Q: The target is hydantoin racemase from Hyphomicrobiales.

Target sequence: MSSLLLLPALLRQLPRSAKVAVLTYDSTQLGEDLLGVDDPAERARIVIGGIEGSKFWNDELKRPAPPVDVSAIETDVAACVARLRAEHQEISGILFECTGFPLVAPAIRRLTKLPVYDITSLCRMMIASIA

Starting minibinder sequence: DYELVQLAETLIDELEEAFEKLKKNGFSKTQARVLKMLFYILYEFIYEQYERAKARGDDEAAEEFKRNMKRLNDMFDEFMKAFKKQFGDEFFNN

Here is the predicted structure of the unmutated complex.
Amino acid sequence: MSSLLLLPALLRQLPRSAKVAVLTYDSTQLGEDLLGVDDPAERARIVIGGIEGSKFWNDELKRPAPPVDVSAIETDVAACVARLRAEHQEISGILFECTGFPLVAPAIRRLTKLPVYDITSLCRMMIASIA
Amino acid sequence: DYELVQLAETLIDELEEAFEKLKKNGFSKTQARVLKMLFYILYEFIYEQYERAKARGDDEAAEEFKRNMKRLNDMFDEFMKAFKKQFGDEFFNN
């Protein structure tokens, strides 16, 4: 169970011409079968990006891993988002798959002026449905 | 890791508030299913953060995430008792 559960709903709430950027730690490790979206037309609206090769990516591979650098996460995620938006101007929503990225969601919302969803969005939506 | 500990605690607080309301008012089997999923989703999130804290040697954060997991387990045990009291031993044994 992950924030990817939100992906079909996000695609439905946006115009059909819009795309959703899915941001993950390492895009080579996120298979399309994990997206939970089978329709090829809807899959074409999903753009996957990762932070492989960045400072936070490299730091997490070290043993012992260094202290979490939230500023590095923000920089790395912002760069990934900028790269994806340069290639896909239709991106109108962002979904964080990596569970470390919620820390920088407010910063990315301010920077991009786009809705940003993550595991906290999923949890809060489900909580709201029952109480 | 301190910010992630606070985020986890905030989400657990929100879940606990919802759970207390459901215990007081009663809940349907469908609502119980949603609550069970919430416990699993949040536990997996915190477990991942606990493992990452251990990999950093951040013993303080790891201990806090471990405490968060225990808090969730205790709430889950309460949930299972409340479900059994309301519905008997059916449905949720899977």

A: All structures and binding effects here are computed, not measured, and may be mistaken.

Q: What happens with Leu11Met, Ala55Pro and Arg56Leu in the binder?

A: Predicted affinity is about the same, so the starting sequence remains the working design. Met11, in the first helix, adds the target's Cys123 to leucine's contacts with Thr120 and Arg124. In the second helix, Pro55 loses the backbone hydrogen bond to the target's Ala65. Leu56 gives up a salt bridge to the target's Glu60 and, of the loop from Ala65 to Val68, touches only Ala65. Gains and losses may offset each other.

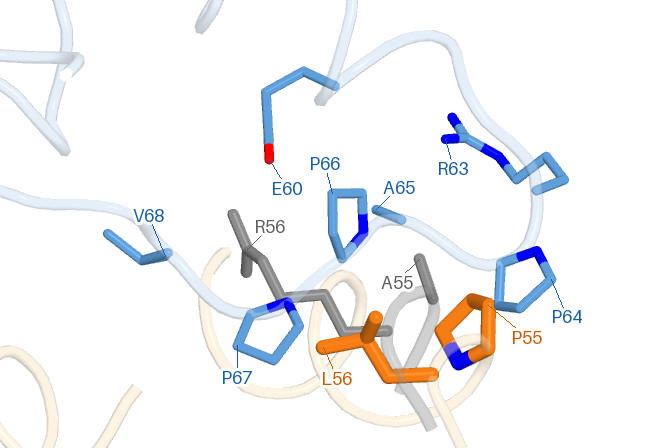
Arg56Leu and Ala55Pro near the target's Glu60 and Arg63 to Val68, with old side chains gray, new ones orange and target residues blue. These views use one predicted model apiece and draw its polar contacts as dashes; some don't hold up in repeat predictions, and the text doesn't count them.

Q: How about Leu11Lys with Gln31Asn?

A: The pair is expected to hurt and is dropped. Lys11 still reaches the target's Thr120, but puts a positive charge beside Arg124, where leucine made a nonpolar contact. Asn31 meets the target's Ile130 as glutamine did, so charge repulsion is the likelier cause.

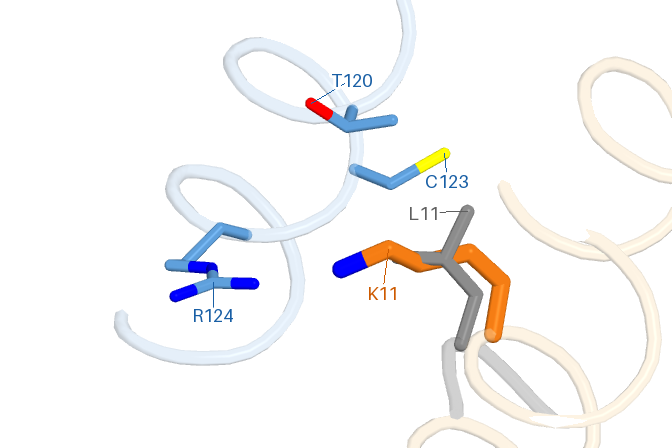
Leu11Lys beside the target's Thr120, Cys123 and Arg124.

Q: And Leu38Glu with Ile41Tyr, both in the second helix?

A: The modelled interface deteriorates sharply, and neither is kept. Glu38 keeps leucine's neighbors on the target, Cys123, Met126 and Ile127, but burying a carboxylate among them is probably costly. The larger Tyr41 trades the target's Met1 and Ile119 for Ser2, Leu5 and Leu122. Either mutation could be responsible.

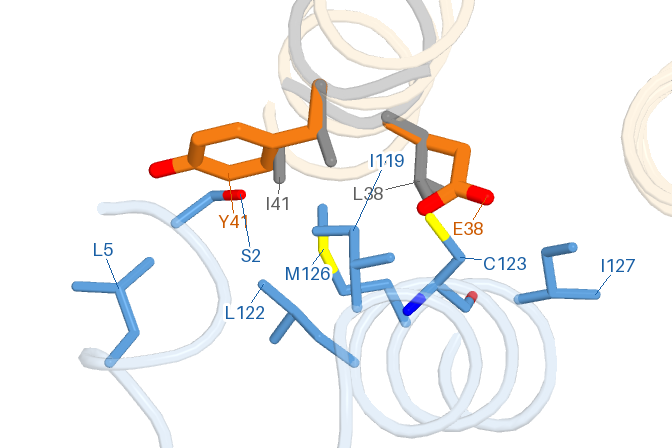
Ile41Tyr and Leu38Glu among the target's Ser2, Leu5, Ile119, Leu122, Cys123, Met126 and Ile127.

Q: What do Glu14Ser and Leu35Gln do?

A: They leave the score roughly level, and the working design stands. Ser14 loses the salt bridge to the target's Arg124 and touches Ile127 instead, while Gln35 preserves leucine's contact with the target's Ile130. That salt bridge appears dispensable, at least in this combination.

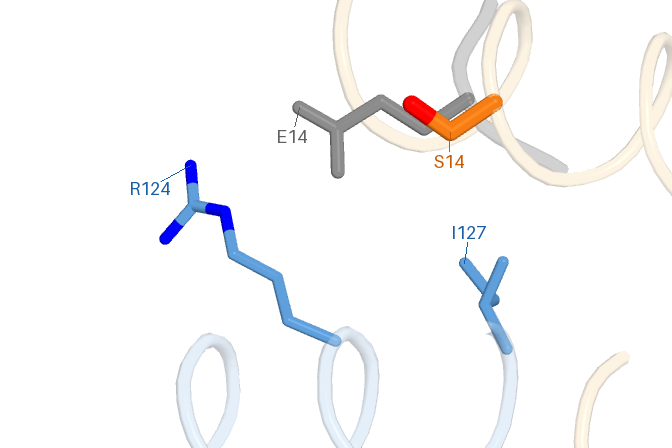
Glu14Ser near the target's Arg124 and Ile127.

Q: Suppose the mutations are Glu14Phe, Leu35Ala and Ile41His?

A: Predicted affinity is much lower, so they are discarded. Phe14 forfeits the bridge to the target's Arg124, and little Ala35 hardly reaches Ile130. His41 hydrogen-bonds to the target's Ser2 but leaves Met1 and Ile119, and the binder's Met37 loses Met1 and Met126. As with tyrosine, a polar ring at 41 may fit this hydrophobic patch poorly, though it is not tested alone.

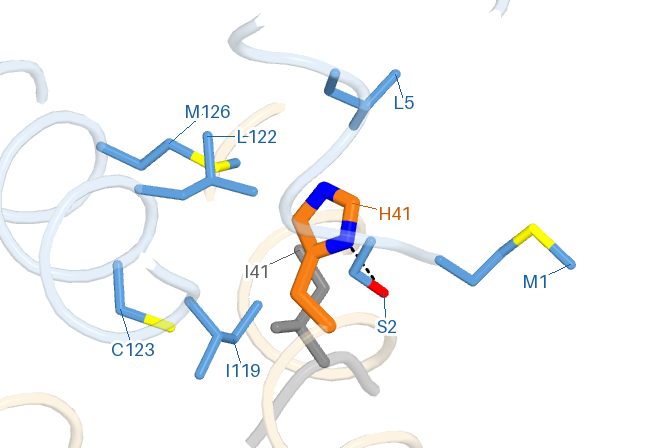
Ile41His with the target's Met1, Ser2, Leu5, Ile119, Leu122, Cys123 and Met126.

Q: How do Asp1Phe and Glu14Gln fare?

A: This design is inferior by the score and is set aside. Phe1, at the binder's tip, makes fuller contact with the target's Val68. Gln14 is uncharged and only grazes the target's Arg124 and Ile127. Since the design with Ser14 loses the same salt bridge without penalty, the contacts do not clearly explain the decline.

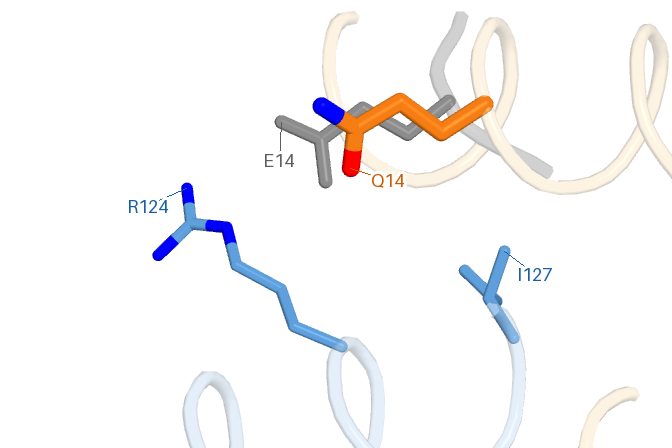
Glu14Gln next to the target's Arg124 and Ile127.

Q: What about Leu4Met and Ala55Arg?

A: The modelled interface improves, and this becomes the working design. Met4, early in the first helix, keeps the target's Leu103 and also reaches Gly100. Arg55 retains the backbone hydrogen bond to the target's Ala65, adds a salt bridge to Glu60, and lies against Arg63 despite their like charges. The binder's Gln49 and Arg52 each gain a hydrogen bond to the target's Thr99. Longer reach plausibly helps, but the credit belongs to the pair.

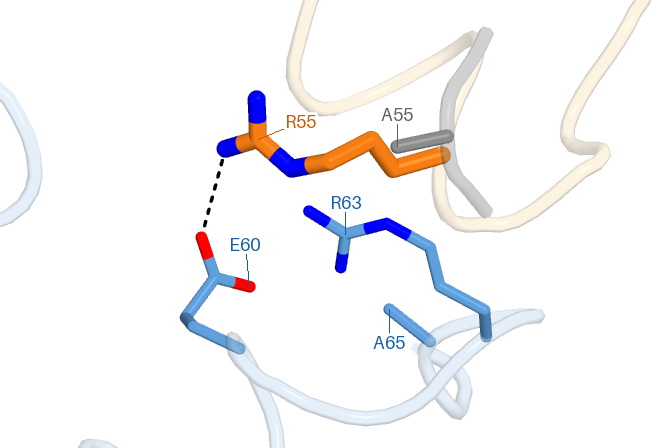
Ala55Arg with the target's Glu60, Arg63 and Ala65.

Q: From there, what follows from Leu22Ala, Leu38Glu and Phe45Ser?

A: They are expected to hurt badly and are not adopted. Ala22 nearly loses the target's Ile130, and Ser45 nearly loses Thr99 and Ile119. Glu38 again brings charge against the target's Cys123 and Met126, now without reaching Ile127. Arg55's salt bridge disappears too. Removing three hydrophobic side chains probably strips much of the nonpolar surface holding the chains together.

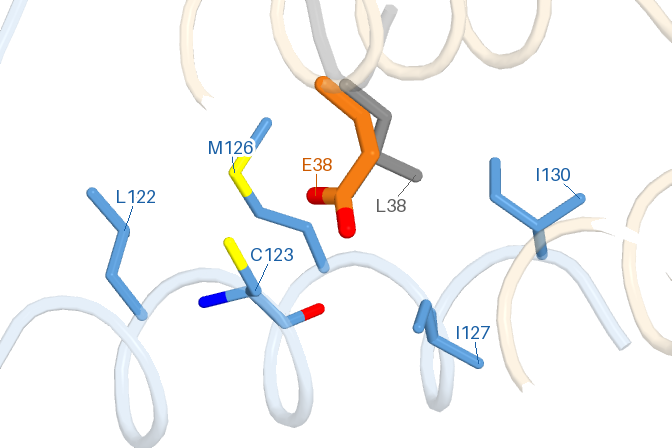
Leu38Glu amid the target's Leu122, Cys123, Met126, Ile127 and Ile130.

Q: And Met4Val, Ala18Tyr and Gln49His?

A: The result is far inferior by the score, so the working design stays. The shorter Val4 keeps the target's Leu103 but loses Gly100. His49 holds the hydrogen bond to the backbone of the target's Thr99 but loses glutamine's other bond to that residue. Tyr18 fills out against the target's Ile127 and Ala131. These modest shifts do not readily account for so large a drop.

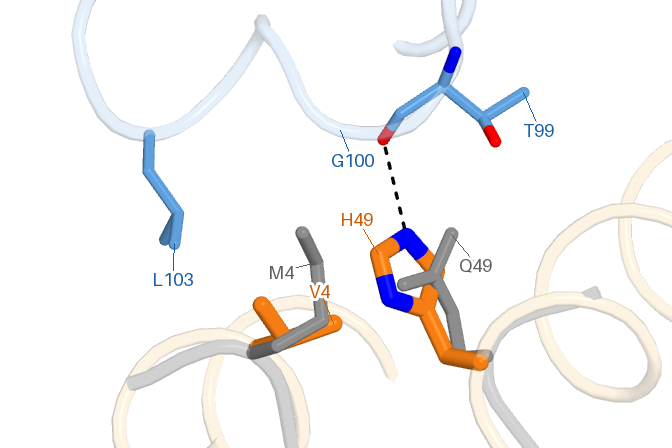
Met4Val and Gln49His by the target's Thr99, Gly100 and Leu103.

Q: What comes of Leu11Phe, Glu14Ala and Arg55Glu?

A: Predicted affinity is lower, and all three are left behind. Phe11 adds the target's Cys123, while Ala14 loses the bridge to Arg124. Glu55 switches salt-bridge partners on the target from Glu60 to Arg63, keeping its backbone bond to Ala65. The binder's Gln49 and Arg52 each lose a bond to the target's Thr99. The new charge pair seemingly cannot make up for the rest.

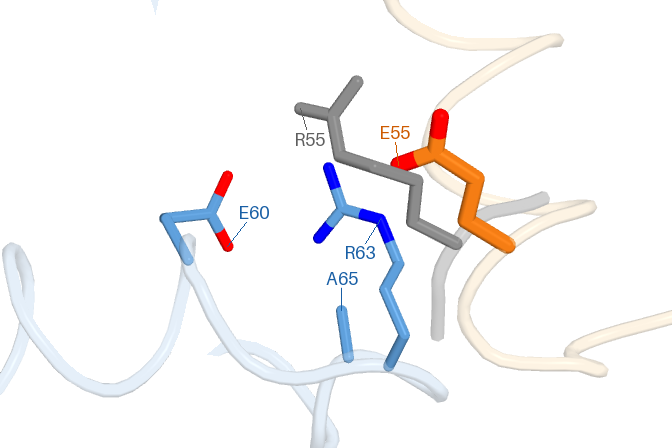
Arg55Glu alongside the target's Glu60, Arg63 and Ala65.

Q: Do Ala18Gly and Val34Ile change anything?

A: The modelled interface is about as good as before, and they are not carried forward. Ala18 only brushes the target's Ile127 and Ala131, so glycine has little to lose. Ile34 rests on the target's Met126 and Ile130 just as valine does, its extra carbon finding no new partner.

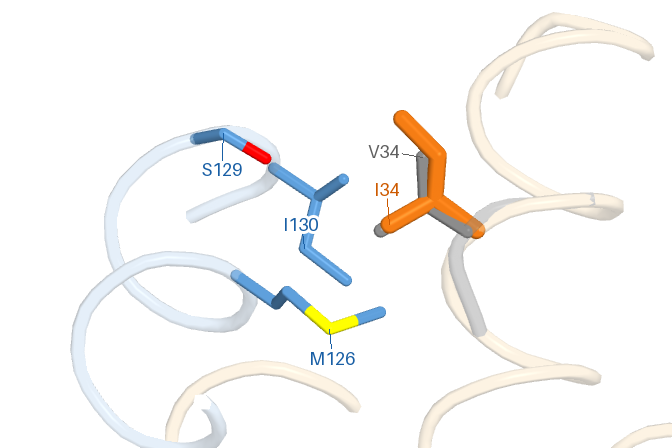
Val34Ile against the target's Met126, Ser129 and Ile130.

Q: How does the design respond to Gln31Phe, Glu48Leu and Arg56Phe?

A: Its modelled interface deteriorates, so the mutations are dropped. Phe31 still touches the target's Ile130. Leu48 cannot make glutamate's hydrogen bond to the target's Thr99, and the binder's Arg52 loses its bond there too. The binder's new Phe56 trades the target's Pro66 and Pro67 for Glu60 and the target's own Phe56. Lost polar bonds may contribute, but no mutation is isolated.

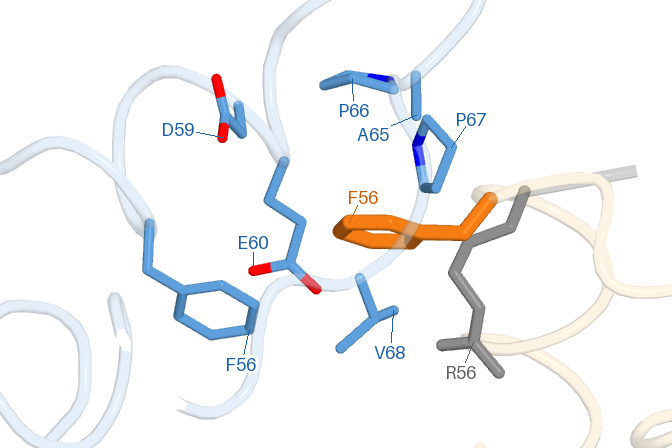
The binder's Arg56Phe near the target's Phe56, Asp59, Glu60 and Ala65 to Val68.

Q: What of Leu11Tyr, Glu14Tyr and Arg52His?

A: Predicted affinity hardly moves, and the working design is retained. Both tyrosines hydrogen-bond to the target's Arg124, replacing Glu14's salt bridge, and Tyr11 adds Cys123. His52 exchanges arginine's bridge to the target's Glu60 for a hydrogen bond and loses Thr99, while the binder's Arg55 also loses its bridge. The new bonds may roughly compensate.

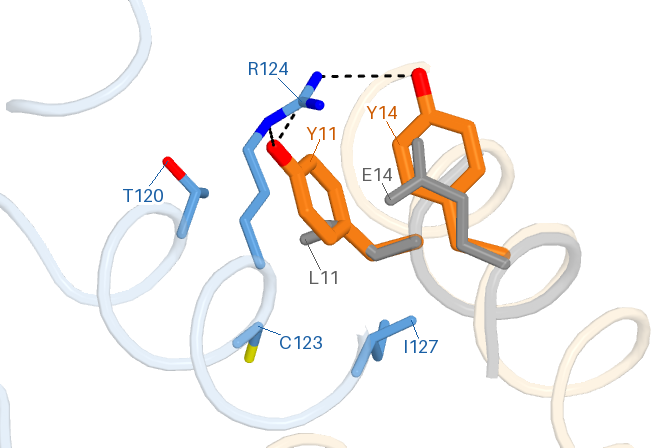
Leu11Tyr and Glu14Tyr facing the target's Thr120, Cys123, Arg124 and Ile127.

Q: And Thr10Glu with Leu38Val?

A: Together they are expected to make little difference, and neither is taken up. Glu10 turns threonine's faint contact with the target's Arg124 into a salt bridge. Val38 keeps the target's Met126 and Ile127 but loses Cys123, which the binder's Ile41 picks up. Set beside the glutamate designs, this suggests that nonpolar character matters more at 38 than exact size.

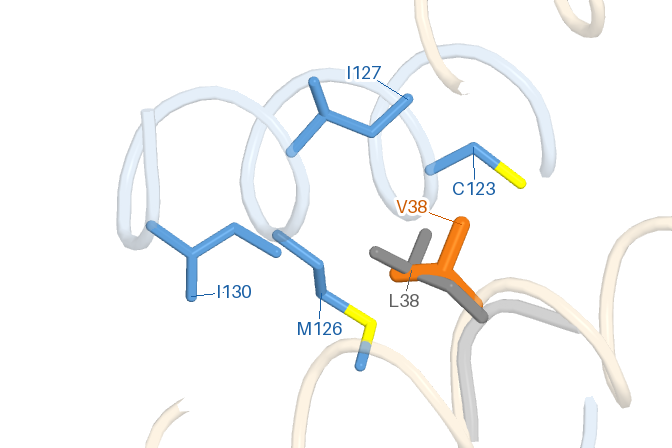
Leu38Val with the target's Cys123, Met126, Ile127 and Ile130.

Q: What is the effect of Leu11Phe with Glu44Tyr?

A: By the score the design is inferior, and it goes no further. Phe11 again adds the target's Cys123, and Tyr44, like glutamate, has only glancing contact with the target. No lost contact explains the result. Both designs containing Phe11 decline while the one with Tyr11 does not, so ring size alone is an unlikely cause.

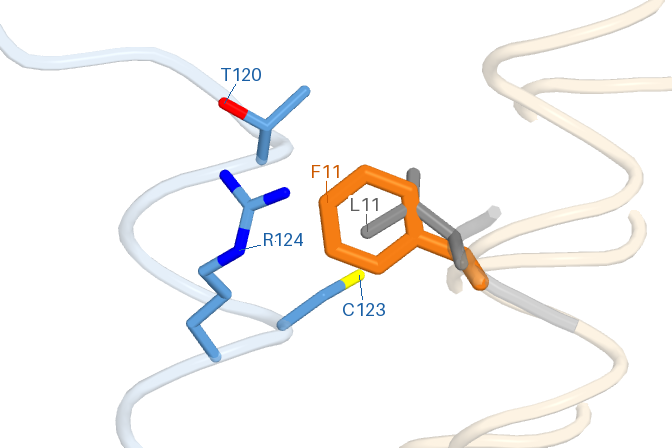
Leu11Phe near the target's Thr120, Cys123 and Arg124.

Q: How about Leu7Lys and Gln31Asn?

A: The score is essentially unchanged, as is the working design. Lys7 leaves the target's Thr120 for Pro102 and Leu103, perhaps using the nonpolar stem of its side chain. Asn31 stays on the target's Ile130. Its apparent harmlessness here strengthens the suspicion against Lys11 in the earlier pairing.

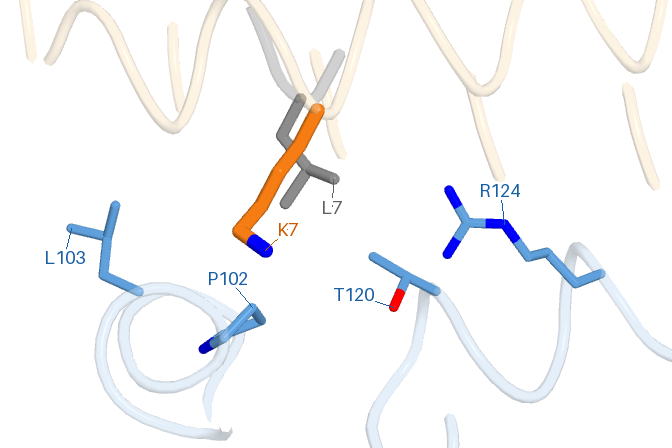
Leu7Lys among the target's Pro102, Leu103, Thr120 and Arg124.

Q: What happens with Gln31Lys, Arg52Met and Arg56Ser?

A: Predicted affinity is higher, making this the new working design. Lys31 maintains the contact with the target's Ile130. Met52 gives up arginine's bonds to the target's Glu60 and Thr99 and settles against Phe56 and Val68. Ser56 keeps only Ala65 of the target's loop. The new hydrophobic contact may outweigh the polar ones lost, and removing two arginines may ease repulsion around the binder's Arg55, but the three mutations cannot be separated.

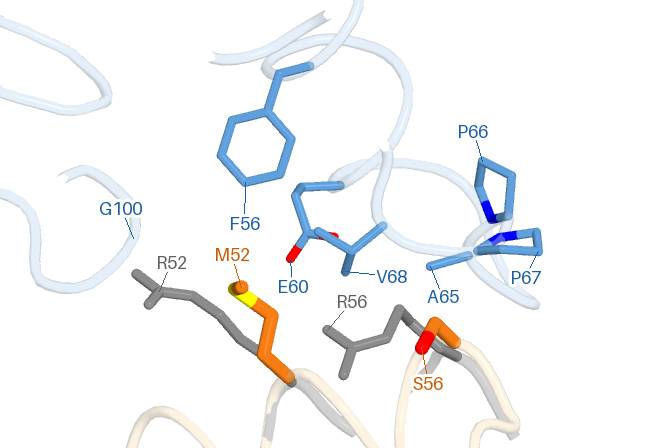
Arg56Ser and Arg52Met near the target's Phe56, Glu60, Ala65 to Val68 and Gly100.

Q: And Glu3Gln, Leu7Ile and Thr30Lys?

A: The modelled interface holds about steady, so they are not kept. Gln3 loosens the contact with the target's Leu103 and Ile7 the one with Thr120, while the binder's Met4 gains the target's Pro102. Position 30 has no consistent partner as either residue. These contacts appear to be forgiving.

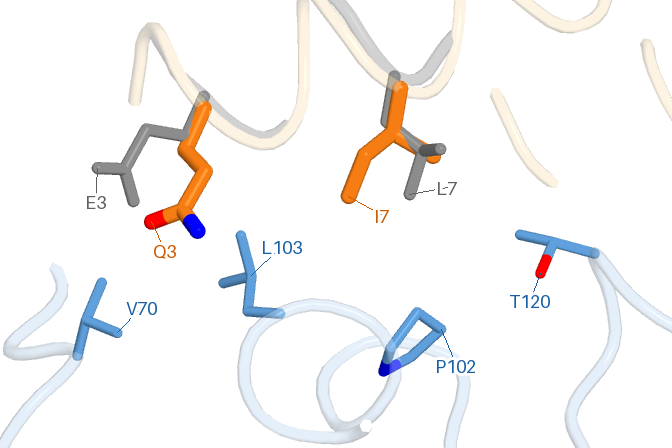
Leu7Ile and Glu3Gln by the target's Val70, Pro102, Leu103 and Thr120.

Q: Which design is best overall?

A: The one carrying Leu4Met, Gln31Lys, Arg52Met, Ala55Arg and Arg56Ser. It is superior to the start by the score, and its interface is predicted with confidence.

Its sequence: DYEMVQLAETLIDELEEAFEKLKKNGFSKTKARVLKMLFYILYEFIYEQYEMAKRSGDDEAAEEFKRNMKRLNDMFDEFMKAFKKQFGDEFFNN

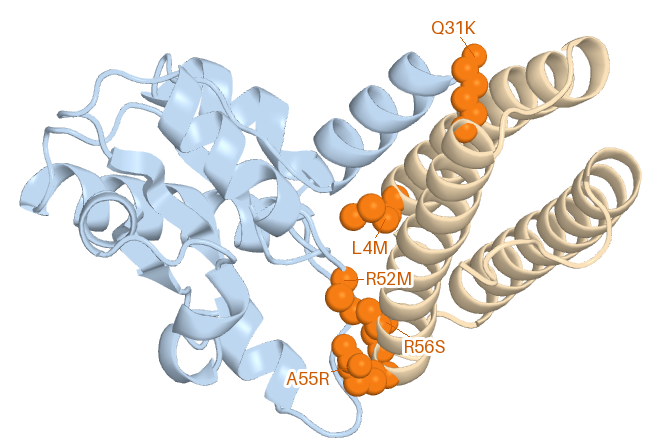
The whole final complex, with the target pale blue, the binder pale orange and side chains that differ from the start as orange spheres.

Q: What does this target want from a binder?

A: The predictions favor a hydrophobic face against the target's helix from Ile119 to Ile130, supplied by the binder's Leu11, Leu22, Val34, Met37, Leu38, Ile41 and Phe45. Modest aliphatic swaps at 11, 34 and 38 appear tolerated. Nearby, they favor Met4 on the target's Leu103, Gln49 hydrogen-bonding to Thr99, Met52 on Phe56 and Val68, and Arg55 pairing with Glu60 while its backbone bonds to Ala65. Binder position 31 accepts several polar residues, and extra bonds to the target's Arg124 bring no evident gain.

They disfavor designs with glutamate at 38, tyrosine or histidine at 41, lysine or phenylalanine at 11, or small residues at both 22 and 45. Because every design changes several positions, these preferences are inferences from combinations.